Side-chain edits in a minibinder against a probable molybdenum cofactor guanylyltransferase

The target is a probable molybdenum cofactor guanylyltransferase from Oscillatoriales, or possibly one domain of it: MADNFLAALILAGGRSSRMGRDKALIPVAGVPLLRRVVEAAGSCSQQVYVLTPWPERYQAVGASYNLLMETNPGQGPMVALATGLSQIDCLWLLLLACDLPQLQPDILRGWKEQLTVVPPSHLAMIPRHGSRWEPLCGFYRHQALESLQEFMATGERSLQRWLDQVPVTPISVVTVESQMLLNCNTPEDLRAIASEGTSADL

The starting design is a 71-residue minibinder: SEEARRKERLFRENLAELEEFNERVRRRDAREAARTGASEEHARAVAREGRESSRNFVASFERVFEALRRQ

The two are predicted to dock like this:
């Protein structure tokens, strides 16, 4: 593989699909959410994967990505992360939720550059806001797989608790970066974000 | 400065880890090509292609670090 430094894994079709509408397919300013996230991830890696149990659901998205089939859906993001780390050849894996409509390519590229100076003993580089990690917009080192598997063997499934227990490099976020981490949970959120589409620094 | 030296040390350690990771992937791919009935010539071609890809990627990685250092 020509570029094994960084790959991206986008989670699609999980809990959001149980609300009768798949958030990944909801358009924001005319573009499906999943497409926005795939294209942003593509700015920092040529290896972009979408993990889903329903691959045919996303054929109309029209972005370039690789498919990973989720054969045991509903087991949460830690299991999804471990699947990605076990199947993708990359030193670093960028894990992304699909409901991040304000994900900014230039910020992601800047964070990618910081990976080159993360201590090798640190298993992840994750945004931190106050006392909470943002695990679904963060970077996981390949070696984290063994630690995740040991953690899951004890019955644990919380990425927050895992990140509290292992060496992690925090990303300190400022106001602009905090908006990038905002999830969309309602139609109102989507409308508010669409009206703020001028955040591209006009 | 001490922060600059620390960053350079970390960069070298991360580069070494990346090179070791890429070598493991190349060896795995070469073994799989040989195991599935591919000729030894084909397996060597797969390994050669992987080595070239790694060299190009390492060079790109070093350029990113140089840009980071100058900030």
């Amino acid at each position: 593989m020509a570029d094994n430094f960084l790959a991206a894994l986008i989670l699609a079709g999980g809990r959001s699909s149980r609300m009768g509408r798949d958030k990944a397919l909801i358009p924001v300013a005319g573009v499906p959410l999943l497409r926005r996230v795939v294209e942003a991830a593509g700015s920092c890696s040529q290896q972009v994967y979408v993990l889903t149990p329903w691959p045919e659901r996303y054929q109309a998205v029209g972005a370039s990505y690789n498919l990973l089939m989720e054969t045991n859906p509903g087991q949460g993001p830690m299991v999804a992360l471990a699947t990605g780390l076990s199947q993708i050849d990359c030193l670093w894996l960028l894990l992304l939720a699909c409901d991040l409509p304000q994900l900014q390519p230039d910020i992601l590229r800047g964070w990618k550059e910081q990976l080159t100076v993360v201590p090798p003993s640190h298993l992840a580089m994750i945004p931190r806001h106050g006392s909470r990690w943002e695990p679904l917009c963060g970077f996981y080192r390949h070696q984290a797989l063994e630690s995740l598997q040991e953690f899951m063997a004890t019955g644990e499934r919380s990425l927050q608790r895992w990140l509290d227990q292992v060496p992690v490099t925090p990303i300190s976020v400022v106001t602009v970066e905090s908006q990038m981490l905002l999830n969309c949970n309602t139609p109102e959120d989507l409308r508010a974000i669409a009206s703020e589409g001028t955040s591209a620094d006009l | 400065s001490e922060e600059a030296r620390r960053k350079e040390r970390l960069f070298r350690e991360n580069l070494a880890e990346l090179e070791e990771f890429n070598e493991r992937v190349r060896r795995r791919d070469a073994r799989e090509a040989a195991r599935t009935g591919a000729s030894e010539e084909h397996a060597r071609a797969v390994a050669r292609e992987g080595r070239e890809s790694s060299r190009n990627f390492v060079a790109s990685f070093e350029r990113v670090f140089e840009a980071l250092r100058r900030q």

The site combines the target's N-terminal residues A2 to F5, a loop from D89 to L91, a helix and loop from K112 to P120, and R141 to Q143. The binder's first helix runs from target V117 and P120 past L91 to D89, while its second lies against the N-terminal residues and the helix bearing E113. All structures and outcomes here are computed predictions, not measurements.

Step 1. E17Y, in the binder's first helix, is computed to be about neutral. The glutamate forms a salt bridge with target R141, whereas tyrosine rests against that arginine and keeps the contact with L91 and the hydrogen bond to Q143. Added packing may offset the lost charge pair. The starting design stays.

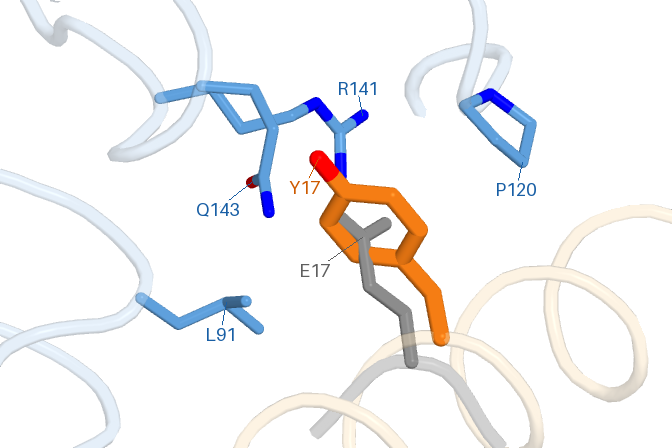
E17Y beside target L91, P120, R141 and Q143, with the old side chain gray, the new one orange and target residues blue. These views use one predicted model apiece and draw its polar contacts as dashes; the text goes by what most predictions agree on, which may be fewer bonds.

Step 2. K7I and F57H together make little predicted difference, and neither is kept. Isoleucine only grazes target V117, which the lysine lay against. On the second helix, histidine hydrogen-bonds to target D3 and trades contact with N4 for F5. The edits may be individually neutral or may cancel.

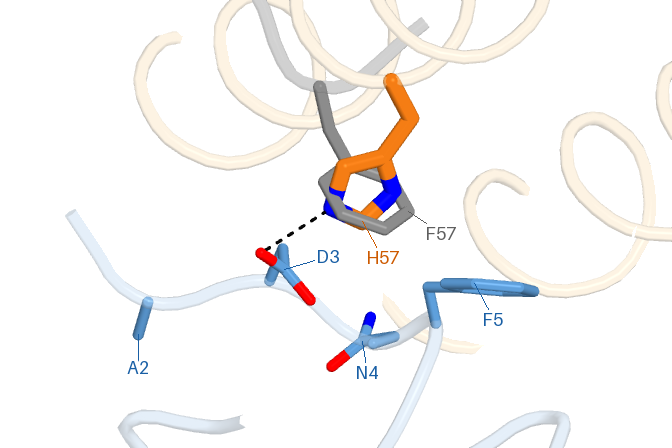
F57H beside target A2, D3, N4 and F5.

Step 3. N22Q performs about as well as the starting design in silico and is not adopted. The longer amide still touches target N4 but gives up the hydrogen bond to it, suggesting that this bond contributes little.

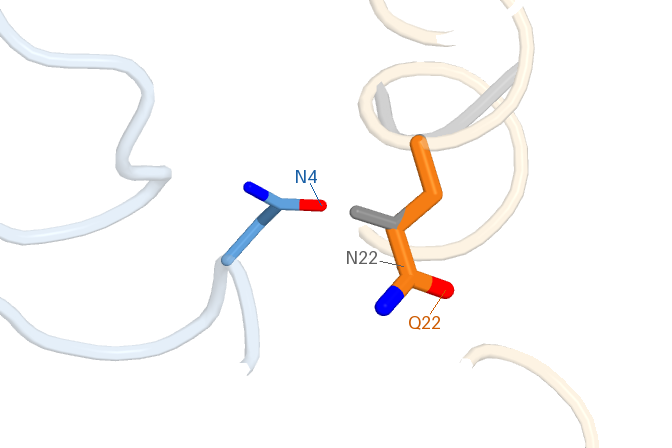
N22Q next to target N4.

Step 4. With E13M, the binder is predicted to bind more tightly. Both side chains lie against target P120, but methionine's flexible, nonpolar chain plausibly suits the proline ring better than a charged one. This becomes the best design so far.

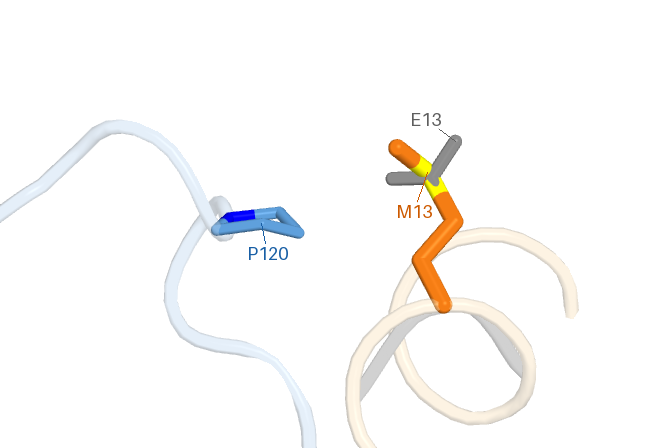
E13M next to target P120.

Step 5. L10F with M13W underperforms in silico, and both are dropped. Phenylalanine adds target V118 and P120 to leucine's contacts with V117 and P119, while tryptophan stays on P120. Two large rings may crowd this loop, though the step cannot separate their effects.

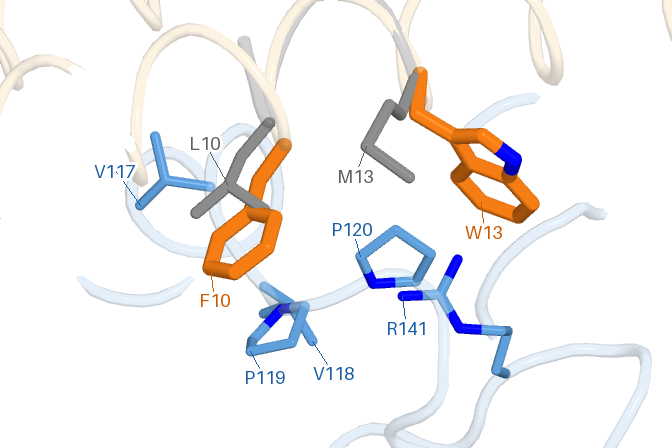
L10F and M13W near target V117 to P120 and R141.

Step 6. L10W is computed to be unfavorable, so leucine stays. Tryptophan gains target P120, but on the other helix binder F57 loses target A2 and N4, and binder V64 loses K112. Extra bulk may alter how the whole binder sits.

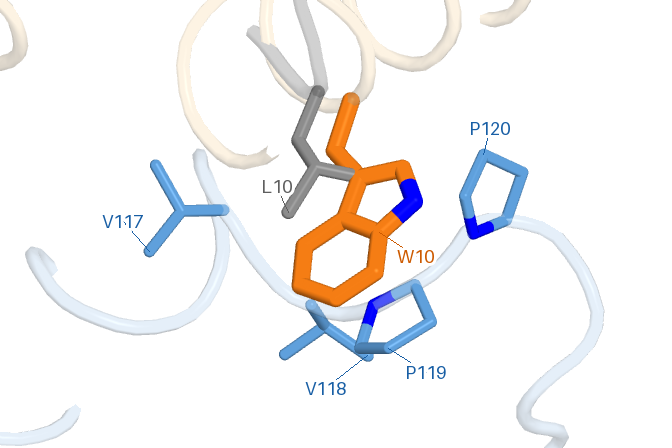
L10W beside target V117, V118, P119 and P120.

Step 7. F11T is expected to hurt and is set aside. The phenylalanine only brushes target T116 and V117, and threonine's backbone gains a hydrogen bond to the backbone of T116. The same second-helix contacts disappear as in step 6, so the ring may help support the binder's own shape.

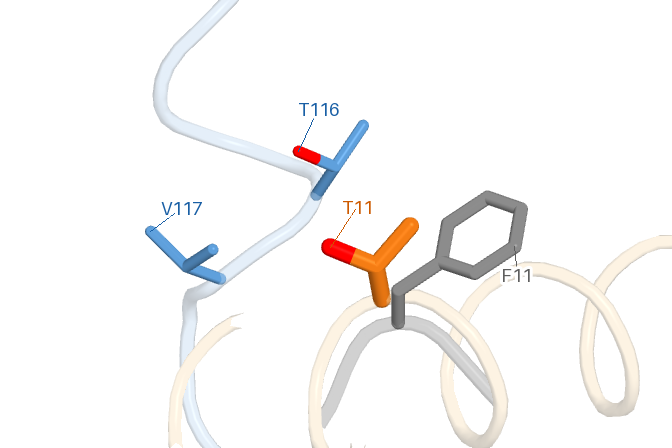
F11T near target T116 and V117.

Step 8. Combining E17Y with F65Y leaves predicted binding about level, and neither is carried forward. This time Y17 touches target P120 in place of glutamate's partners L91, R141 and Q143. Y65 covers target T116 and V117 just as phenylalanine does, so its hydroxyl appears tolerated.

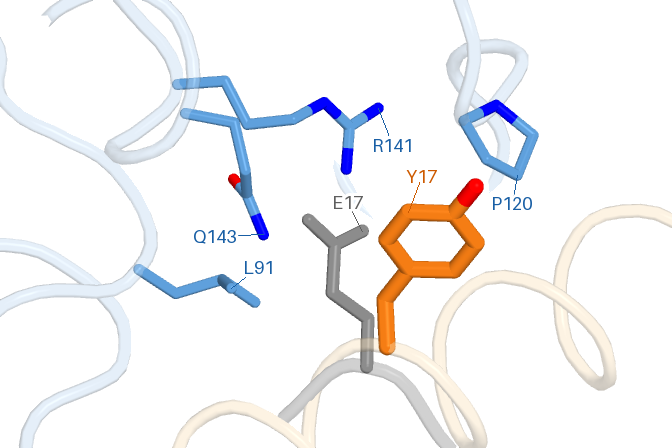
E17Y with target L91, P120, R141 and Q143.

Step 9. Q71Y, at the binder's C-terminus, gives a design predicted to bind more weakly. Glutamine hydrogen-bonds to target E113, while tyrosine finds no lasting partner, and binder F65 and L68 each lose a contact. The polar link may hold this end in place, and Q71 is retained.

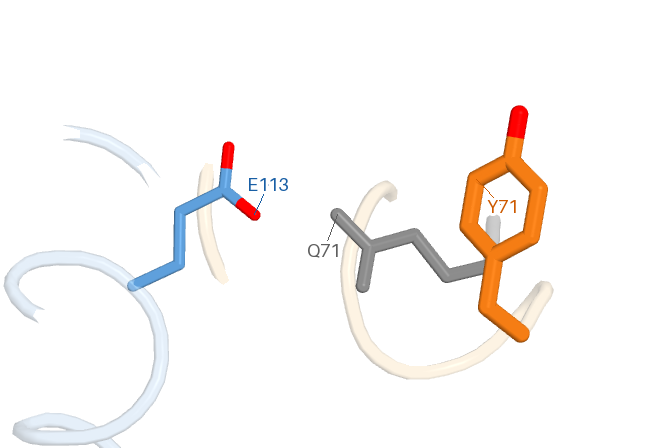
Q71Y with target E113.

Step 10. M13A underperforms the best design so far in silico. Alanine still reaches target P120, but a single methyl group probably covers less of the ring, and several second-helix contacts also fall away. Methionine stays.

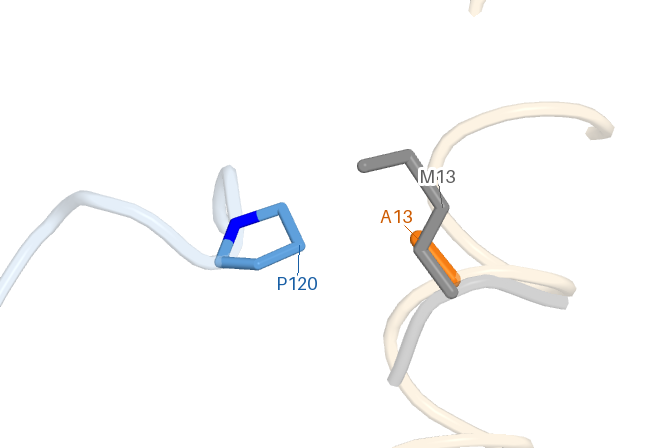
M13A next to target P120.

Step 11. L10F on its own is computed to be unfavorable and is discarded. The ring adds target P120, while binder V64 and A67 lose target K112 and E113, respectively. Together with steps 5 and 6, this suggests that an aromatic residue here gains local contact at the expense of the overall fit.

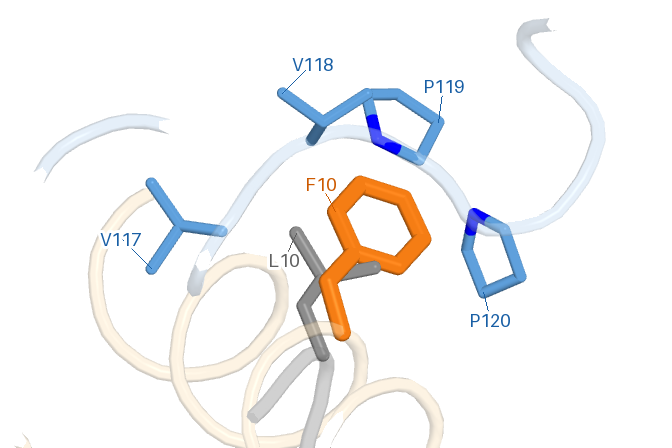
L10F beside target V117, V118, P119 and P120.

Step 12. A67K, in the second helix, is expected to hurt, so alanine remains. Lysine keeps the contact with target E113 and adds a salt bridge to it, but binder F57 and V64 lose contacts. An exposed charge pair may not repay the cost of shedding water and immobilizing a long side chain.

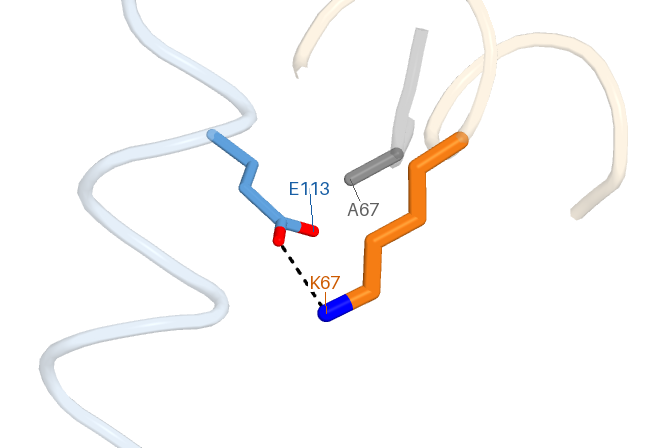
A67K next to target E113.

Step 13. M13E with F21V outperforms the best design so far in silico, and both are carried forward. Position 13 stays on target P120. Valine keeps target N4 and C90, gives up D89 and H142, and gains L91, while binder R24 forms a salt bridge with D89. Removing the ring may give that arginine access. Because M13E restores the starting residue, this design differs from the start only by F21V, which therefore accounts for the gain over the start. Methionine alongside V21 is untested.

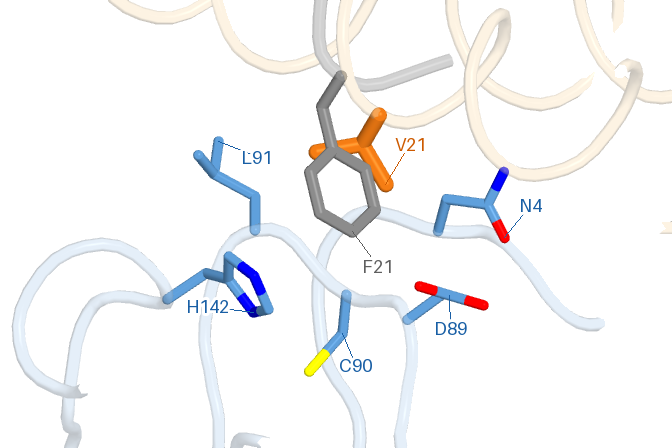
F21V among target N4, D89, C90, L91 and H142.

Step 14. With V21Y and L68M, the binder is predicted to bind far more weakly, and both are rejected. Tyrosine hydrogen-bonds to the backbone of target C90, but it puts a ring back against D89 and H142, and binder R24 loses its salt bridge. Methionine keeps target E113 and V117 but loses Q114. The result fits a preference for a small residue at 21, although either edit could be responsible.

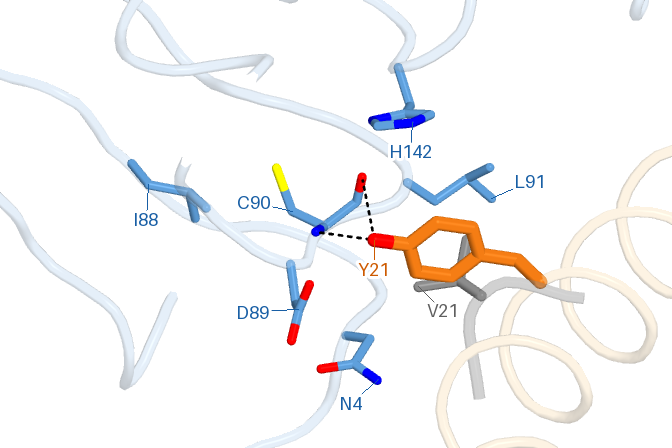
V21Y among target N4, I88, D89, C90, L91 and H142.

Step 15. R28L is computed to be strongly unfavorable, so arginine stays. Leucine cannot replace the salt bridge with target D89, which suggests that this pair is an anchor. The variant cannot be placed reliably on the target, leaving its new contacts unknown.

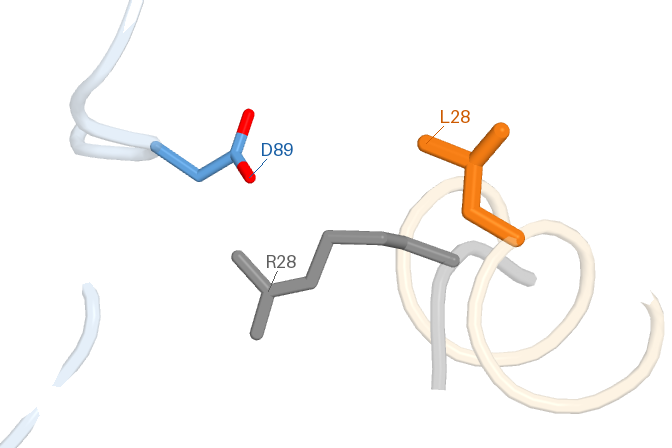
R28L near target D89, with the variant laid onto the earlier design's pose.

Step 16. V64A is expected to help and joins the best design so far. Valine touches target F5, K112, E113 and T116, whereas alanine keeps only F5 and E113. Binder F61 now reaches target L91, although binder L18 loses F5. The smaller side chain may let the second helix settle more comfortably, but the contacts alone do not establish why.

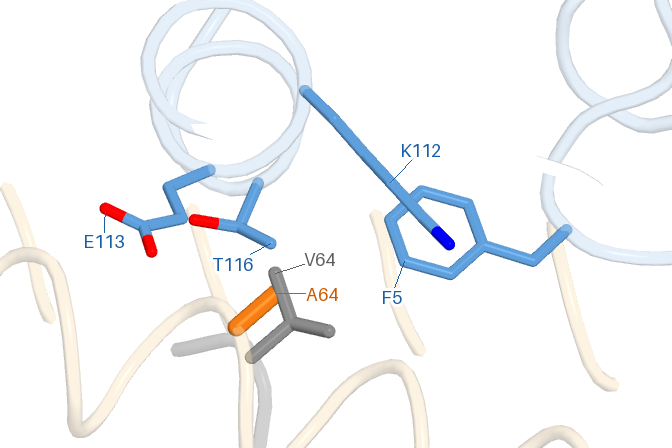
V64A among target F5, K112, E113 and T116.

Step 17. V25A with L68E underperforms by a wide margin in silico, and neither is kept. Alanine still touches target D89, but glutamate holds none of leucine's contacts with target E113, Q114 and V117. Lost nonpolar packing and repulsion from E113 are plausible causes, though V25A may contribute.

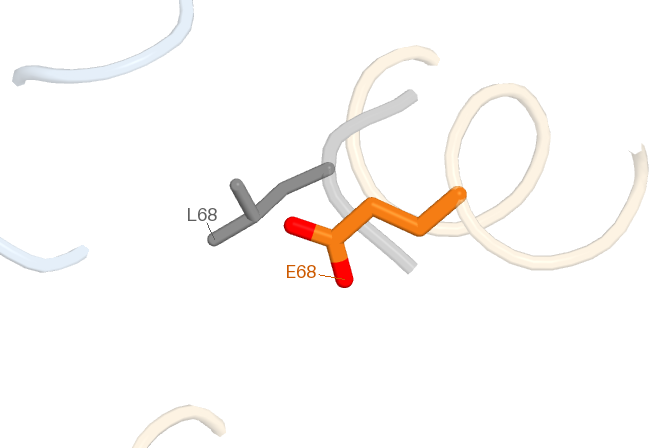
L68E, with the old binder laid onto the new pose and no target residue close enough to draw.

The best design overall comes from step 16 and differs from the start by F21V and V64A. It far outperforms the start in silico, and its interface is modelled with confidence: SEEARRKERLFRENLAELEEVNERVRRRDAREAARTGASEEHARAVAREGRESSRNFVASFERAFEALRRQ

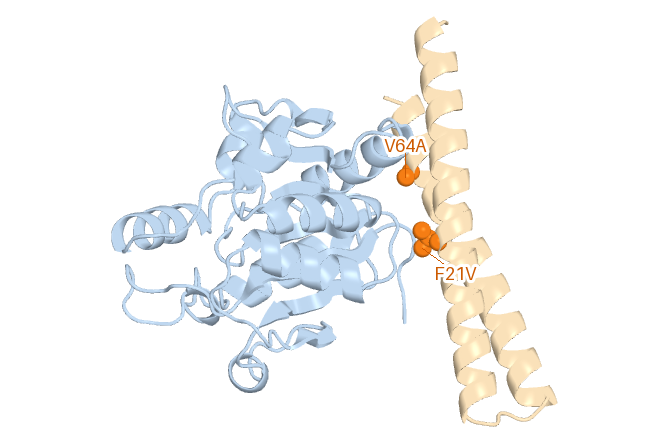
The final complex, with the target pale blue, the binder pale orange and the side chains that differ from the start as orange spheres.

Against this target, the predictions favor a first helix that brings positive charge to target D89, especially through binder R28, with a compact valine at 21 against target N4, C90 and L91. Toward the binder's N-terminus, they favor leucine at 10 against target V117 and P119, and phenylalanine over threonine at 11. Methionine at 13 is favored on target P120 when F21 is present, though the best design carries glutamate. Binder N14 hydrogen-bonds to target R141 and the backbone of T116 and V118, but its importance is untested. Positions 17 and 22 tolerate the alternatives tried.

On the second helix, the favored design lays F57, F61 and F65 across the target's N-terminal residues, L91, T116 and V117. It has alanines at 64 and 67, leucine at 68 against the target helix, and a terminal glutamine that hydrogen-bonds to target E113. The predictions argue against aromatic rings at 10, 21 and 71, lysine at 67, loss of the arginine at 28 and, less certainly, an acid at 68. An added contact is best judged alongside what the rest of the interface gives up to make it.